Nanobody variants against cytidine deaminase

The starting design is a nanobody (VHH) modelled against a cytidine deaminase from the Terrabacteria group, with CDR1 lying against a helix and CDR3 reaching nearby loops. All structures and binding effects described here are computational predictions, not experimental measurements.

Target sequence: MTNLEHALLARKRAYAPYSKFLVGASIELKDGTHIYGANIENGSYGLSNCAERSALFSLLSQGYNKEDIISITIVGDTKNPISPCGACRQVMYELVPKNAKIYLSNLNGETKELTTSELLPYGFDLDEDSL

Starting binder sequence: QVQLVETGGGLVQPGGSLRLSCAASGFFFDYVYMGWARQVPGKGLEWVSYISDEDETKYQSSVKGRFTISRDNAKSTVYLQMNSLKPEDTAVYYCARAKYIIGGGPDDLEWVYWGQGTQVTVSS

Computed backbone of the complex, before any changes:
Amino acid sequence: MTNLEHALLARKRAYAPYSKFLVGASIELKDGTHIYGANIENGSYGLSNCAERSALFSLLSQGYNKEDIISITIVGDTKNPISPCGACRQVMYELVPKNAKIYLSNLNGETKELTTSELLPYGFDLDEDSL
Amino acid sequence: QVQLVETGGGLVQPGGSLRLSCAASGFFFDYVYMGWARQVPGKGLEWVSYISDEDETKYQSSVKGRFTISRDNAKSTVYLQMNSLKPEDTAVYYCARAKYIIGGGPDDLEWVYWGQGTQVTVSS
Repeated sequence: MTNLEHALLARKRAYAPYSKFLVGASIELKDGTHIYGANIENGSYGLSNCAERSALFSLLSQGYNKEDIISITIVGDTKNPISPCGACRQVMYELVPKNAKIYLSNLNGETKELTTSELLPYGFDLDEDSL
Repeated sequence: QVQLVETGGGLVQPGGSLRLSCAASGFFFDYVYMGWARQVPGKGLEWVSYISDEDETKYQSSVKGRFTISRDNAKSTVYLQMNSLKPEDTAVYYCARAKYIIGGGPDDLEWVYWGQGTQVTVSS
């Protein structure tokens, strides 16, 4: 299965009764494991959680090492390749390794390939003392 | 590129049947809502039926019980079986890809891509 096919399967797991906007994410690990996430909406919209955060939180909570991430693929039904919100860009900036690939796709097969630095230029890093 | 190609239109007598087909390409057909709309002479464009990616169906009241929408994901094709046709069913029928409107109500749909249309004429 391709990375996009994994993300499309993850998208089917979305809970989006309010917007009906379904997003899927799949994280590819070095050993060939894929970790799925989908957006989970809440009636209190501030409590909603995006697909990429769902996948990343699950990865870490299950005890996987974030340094083993080689890619994350995100898919939604959008005109252009899906665009993560600023909050999700910051979460990926911290958790996705700098050398890992971010694939942003739509249901038309259009894909944009980026790194975290390309997705969030000059991103926030709380511990810059190591520079 | 997204393409939707309708076939199966034609001339039929009242009480007759037709089956419309819509061949889809250029997108992940299994994951989208599909539907049919029609342009009735002297009236605006009106929705006819839609089918979800989970095979849930909805019909306009004027066609419910007479028309059946279905999909074949292996062939990326959506169908409209039209039975007990009436002169008021005369229209250009369009296949369309749809999705819910972000921030809209549960039944709000946006028709995002359209076919070229196929003429259905119900006449004696």

Residues are numbered sequentially along each chain, not by an antibody scheme. In CDR1, Phe28 rests against target Leu4, Leu8, Leu107 and Gly109 and shares a main-chain hydrogen bond with Leu107. Binder Tyr31 contacts target Leu8 and Lys12 and makes a backbone hydrogen bond to Arg11. In CDR3, Arg97 forms a salt bridge with target Asp77, Lys99 hydrogen-bonds to that aspartate's backbone, and Tyr100 lies against target Lys20. Binder Arg97 and Tyr113 both hydrogen-bond to target Asn108. Each candidate mutates the parent, meaning the best binder design so far.

1. Phe28→His replaces the CDR1 ring that sits among target Leu4, Leu8, Leu107 and Gly109. In the computational screen, the mutation is predicted to weaken binding, and the parent stays. No reliable pose emerges, but a polar imidazole probably suits this leucine-rich patch poorly.

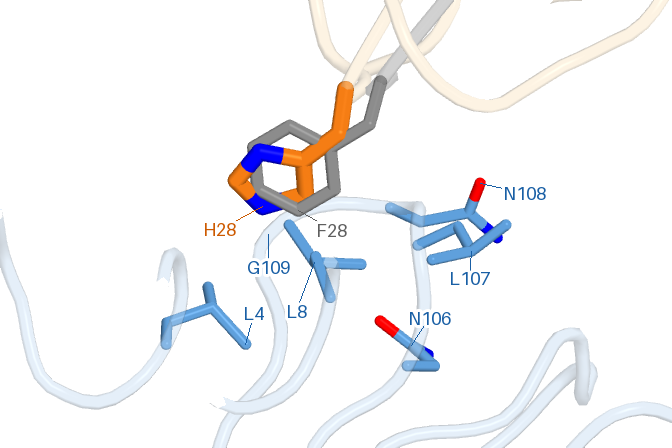
Phe28→His, with the old side chain in gray, the new one in orange and target residues, including Leu4, Leu8 and Leu107, in blue. In every panel, a dashed line is a polar contact in that particular model; only those that persist from model to model count as bonds in the text.

2. Tyr31→Gln puts a flexible amide in place of the CDR1 ring touching target Leu8 and Lys12. If it is made, the binder is expected to bind about equally well, so the parent stays. Gln31 contacts target Leu8 and Leu107 and supplements the backbone bond to Arg11 with further hydrogen bonding, while the backbone of binder Asp30 bonds to target Lys12. These polar contacts may offset the lost ring.

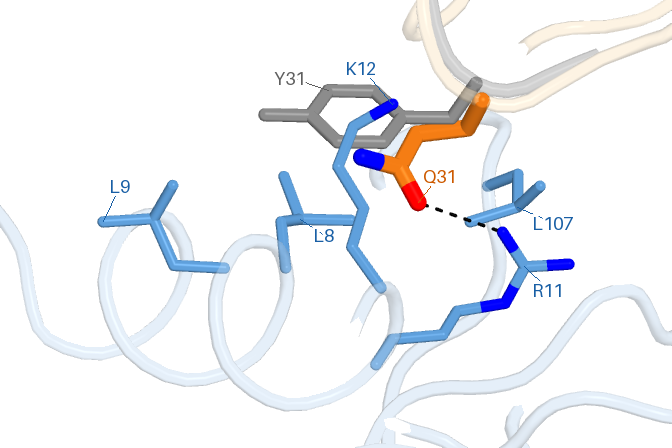
Tyr31→Gln beside target Leu8, Arg11, Lys12 and Leu107.

3. Tyr31→Ile exchanges the same ring, on target Leu8 and Lys12, for a branched aliphatic group. The model indicates a weaker interface, and the mutation is dropped. The pose is too uncertain to interpret, though branching next to the backbone may fit badly here.

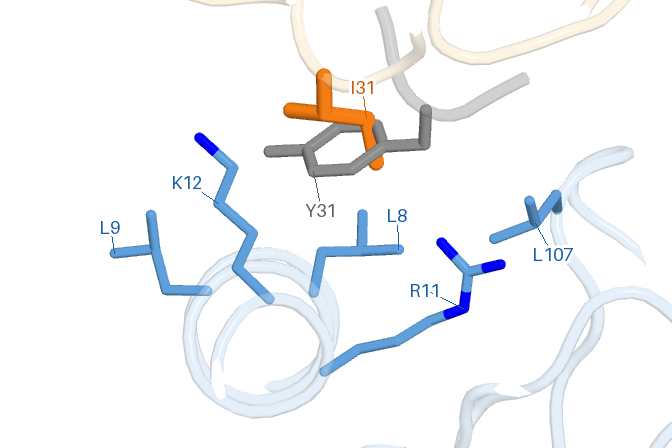
Tyr31→Ile beside target Leu8, Arg11, Lys12 and Leu107.

4. Tyr100→Leu shrinks the CDR3 side chain lying against target Lys20. When it is applied, binding is predicted to strengthen, and this candidate becomes the parent. Leu100 keeps that contact, and binder Ile102 now meets target Ser19. In this sequence, leucine may let the loop settle more favorably.

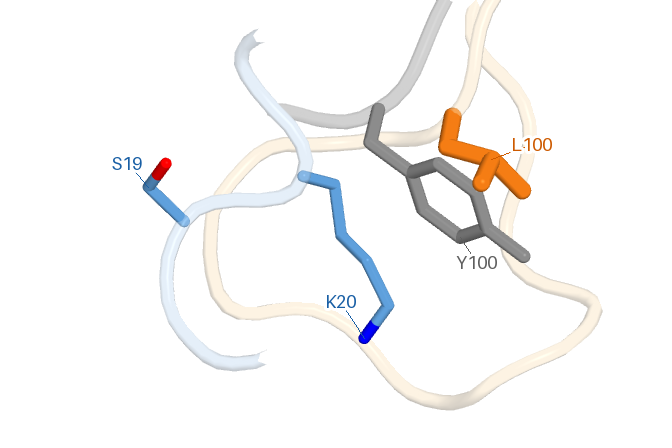
Tyr100→Leu near target Ser19 and Lys20.

5. Lys99→Arg conserves the charge of the CDR3 residue bonded to the backbone of target Asp77. Relative to the parent, predicted binding is about equivalent, and lysine stays. Arg99 keeps the hydrogen bond and adds a salt bridge to the aspartate, whose benefit may be cancelled here by the cost of shedding water.

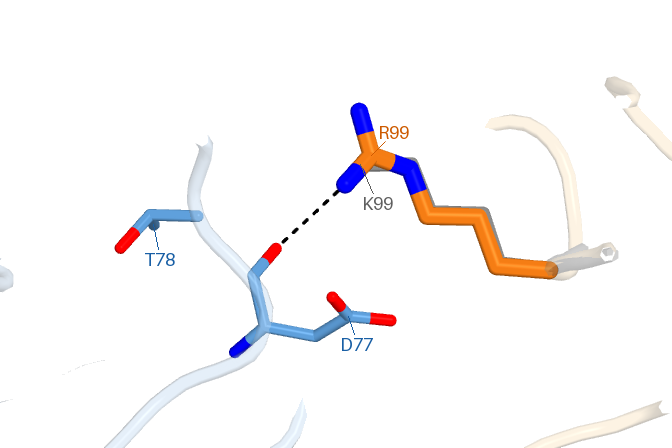
Lys99→Arg near target Asp77 and Thr78.

6. Glu54→Asp shortens a CDR2 side chain that forms a salt bridge with target Lys12. The screen predicts essentially unchanged binding, and the parent stays. The bridge persists, and binder Ile102 gains contact with target Phe21. Either acid appears able to reach the lysine.

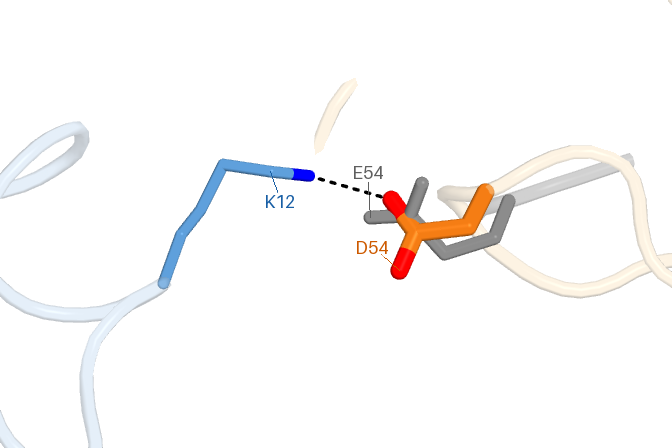
Glu54→Asp beside target Lys12.

7. Phe28→Leu substitutes a smaller hydrophobic group for the ring contacting target Leu4, Leu8, Leu107 and Gly109. With this change the binder is expected to bind worse, so phenylalanine stays. Leu28 holds target Leu8, Leu107 and the main-chain bond but no longer reaches Leu4 or Gly109. Binder Phe27 and Tyr113 also lose their interactions with target Asn108, and binder Lys99 its bond to target Asp77. Hydrophobicity alone seems insufficient, and the full ring may help seat the rest of the interface.

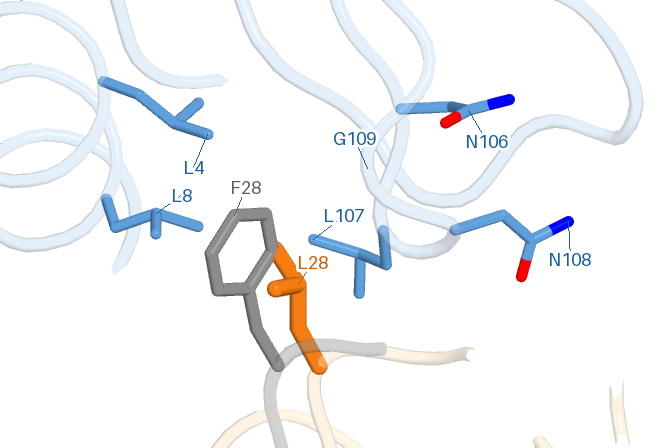
Phe28→Leu among target Leu4, Leu8, Leu107 and Gly109.

8. Tyr31→Phe/Ile102→Asp removes the hydroxyl from the ring on target Leu8 and Lys12 and puts an acid at the CDR3 position touching target Ser19. The modelled interface strengthens, and both mutations enter the parent. Phe31 preserves the ring's contacts, whereas Asp102 only grazes target Tyr18, Ser19 and Lys20. Attraction between the acid and that lysine is plausible, but this comparison cannot credit either mutation alone.

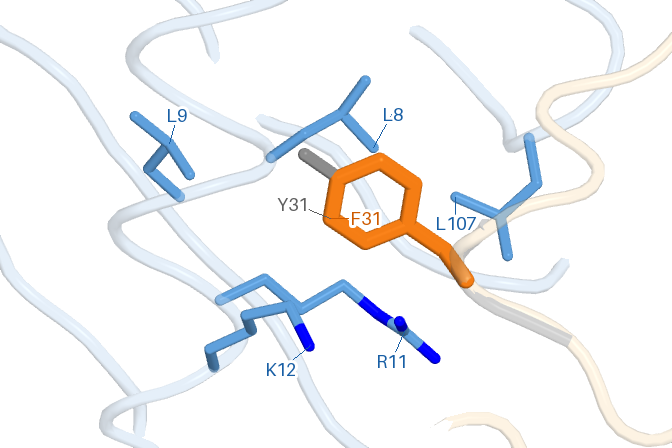
Tyr31→Phe beside target Leu8, Arg11, Lys12 and Leu107.

9. Leu100→Tyr restores the starting residue where leucine touches target Lys20. Once it is applied, binding is predicted to weaken sharply, and the parent stays. Tyr100 still meets the lysine, but binder Lys99 loses its hydrogen bond to the backbone of target Asp77. With these neighbors, the larger ring may shift the loop.

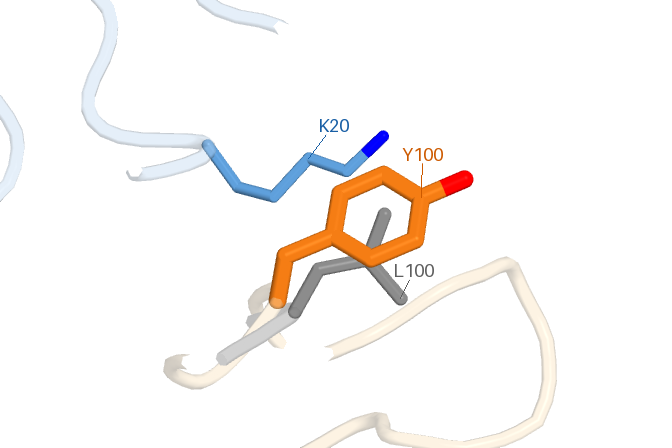
Leu100→Tyr beside target Lys20.

10. Phe27→Gly removes the CDR1 side chain resting on target Asn108. Compared with the parent, computed binding is far worse, and the mutation is dropped. The binder cannot be placed with confidence. Lost packing and a more flexible backbone next to binder Phe28 could both contribute.

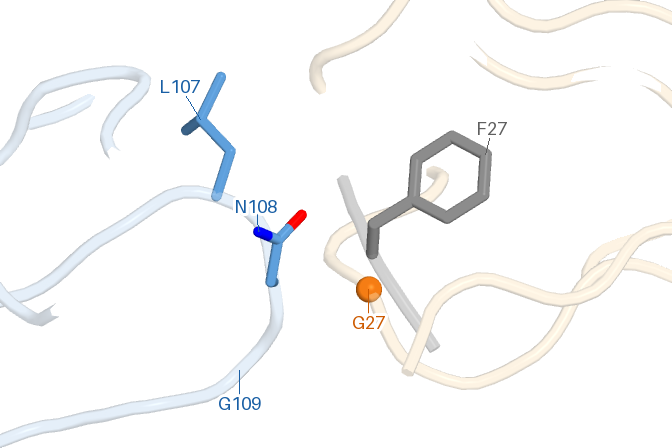
Phe27→Gly near target Leu107, Asn108 and Gly109.

11. Lys99→Arg/Leu100→Tyr changes adjacent CDR3 residues that contact the target's Asp77 backbone and Lys20, respectively. In the screen, the pair is predicted to strengthen binding, and both are carried forward. Arg99 lies against target Asp77 without the earlier hydrogen bond, and Tyr100 stays on target Lys20. Binder Asp102 and Pro106 gain packing against target Phe21 and Lys20, respectively. Only Arg99 distinguishes this sequence from candidate 9, suggesting that arginine lets the loop accommodate the tyrosine.

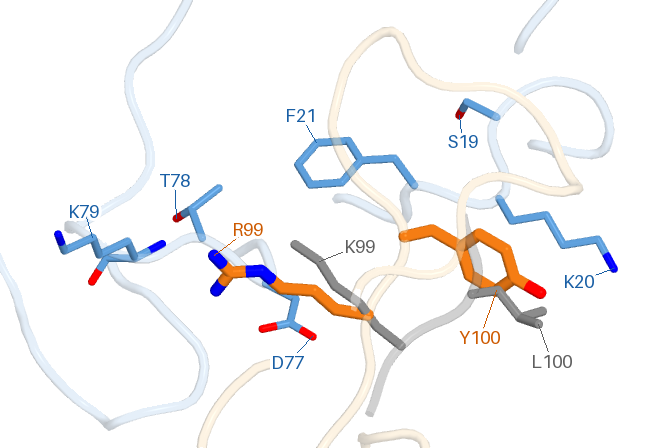
Lys99→Arg/Leu100→Tyr with target Lys20, Phe21, Asp77 and their neighbors.

12. Gly105→Ser adds a small side chain where CDR3 brushes target Tyr18 and Ser19. If it is made, the binder is expected to bind far worse, so glycine stays. Ser105 makes the same faint contacts, which leaves the loss unexplained. The loop may need a backbone shape that glycine adopts more easily.

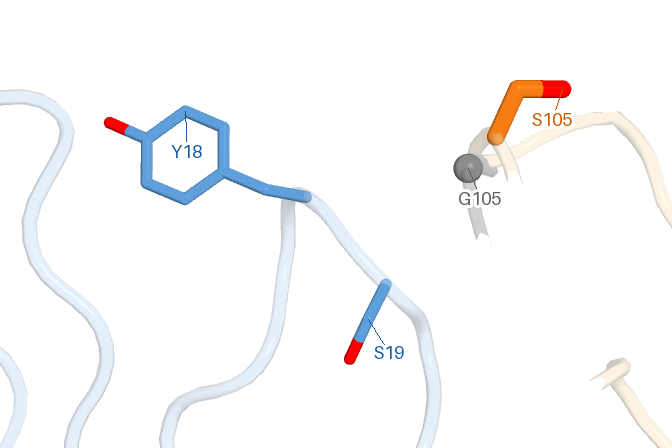
Gly105→Ser near target Tyr18 and Ser19.

13. Phe31→Trp/Arg99→Tyr enlarges the ring now touching target Leu8, Lys12 and Leu107 and removes the positive charge lying against target Asp77. The model indicates a much weaker interface, and neither mutation is kept. There is no dependable pose to inspect. Crowding at the helix, loss of charge complementarity or both could be responsible.

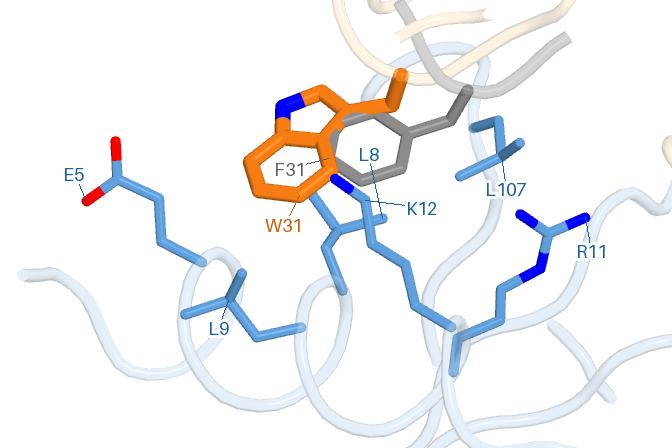
Phe31→Trp near target Glu5, Leu8, Lys12 and Leu107.

14. Phe31→Tyr returns the hydroxyl to the ring on target Leu8, Lys12 and Leu107. When it is applied, predicted binding remains about the same, and the parent stays. Tyr31 keeps target Leu8 and Lys12, gives up Leu107 and makes a backbone hydrogen bond to Arg11. The hydroxyl seems to matter little, which hints that Asp102 supplies the gain in candidate 8, although the surrounding sequence differs.

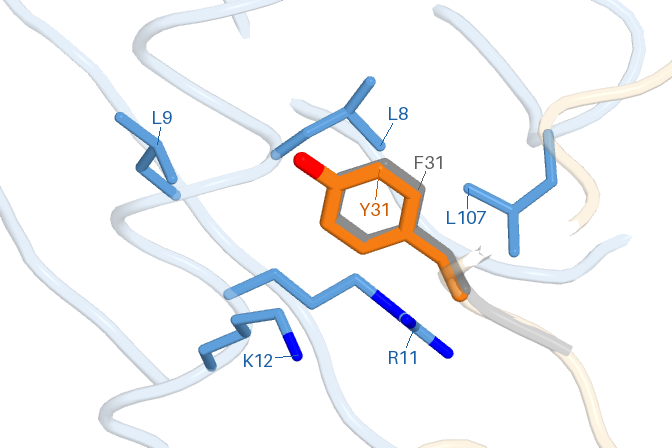
Phe31→Tyr beside target Leu8, Arg11, Lys12 and Leu107.

15. Ala98→Leu enlarges a CDR3 residue in marginal contact with target Asp77. Against the parent, computed binding is better, and the mutation is kept. Leu98 itself still hardly reaches the aspartate, but binder Arg99 gains contact with target Lys79. The effect is probably indirect, perhaps through support of the loop's shape.

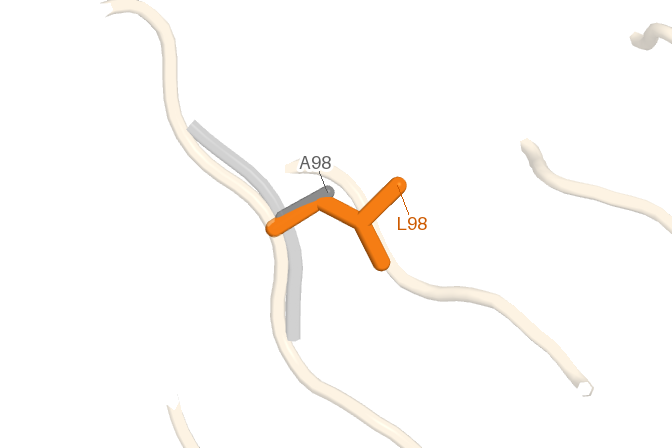
Ala98→Leu, with no target residue close enough to be drawn.

Candidate 15 is the best design overall and is predicted to bind far better than the start. It carries Tyr31→Phe/Ala98→Leu/Lys99→Arg/Ile102→Asp, with position 100 back at tyrosine, and its interface is modelled with confidence.

Final binder sequence: QVQLVETGGGLVQPGGSLRLSCAASGFFFDFVYMGWARQVPGKGLEWVSYISDEDETKYQSSVKGRFTISRDNAKSTVYLQMNSLKPEDTAVYYCARLRYIDGGGPDDLEWVYWGQGTQVTVSS

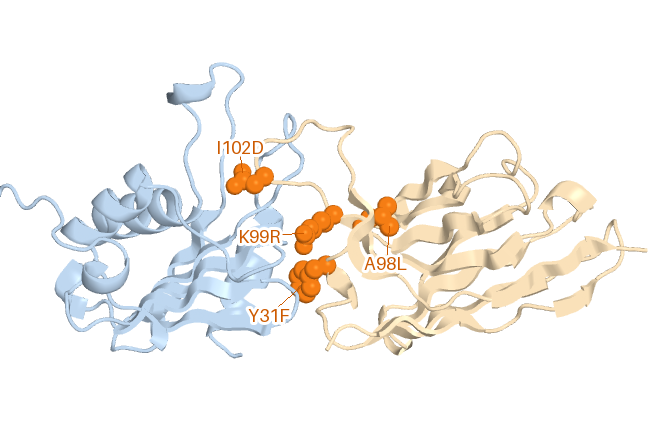
The final complex, with the target in pale blue, the binder in pale orange and the side chains that differ from the start as orange spheres.

The predictions favor an aromatic CDR1, with Phe28 spanning target Leu4, Leu8, Leu107 and Gly109, and Phe27 beside it. Binder position 31, over target Leu8 and Lys12, accepts phenylalanine or tyrosine, and glutamine in the starting sequence. Either acid at binder position 54 pairs with target Lys12. On the polar side, binder Arg97 bridges to target Asp77 and joins binder Tyr113 in bonding to target Asn108.

In CDR3, the favored residues work as a set: Leu98 beside Arg99, which runs along target Asp77, Thr78 and Lys79; Tyr100 and Pro106 against target Lys20; and Asp102 against target Phe21. With lysine at binder position 99, leucine is preferred to tyrosine at 100. The predictions argue against histidine or leucine at 28, glycine at 27, isoleucine at 31, serine at 105, and the combination of Trp31 with Tyr99.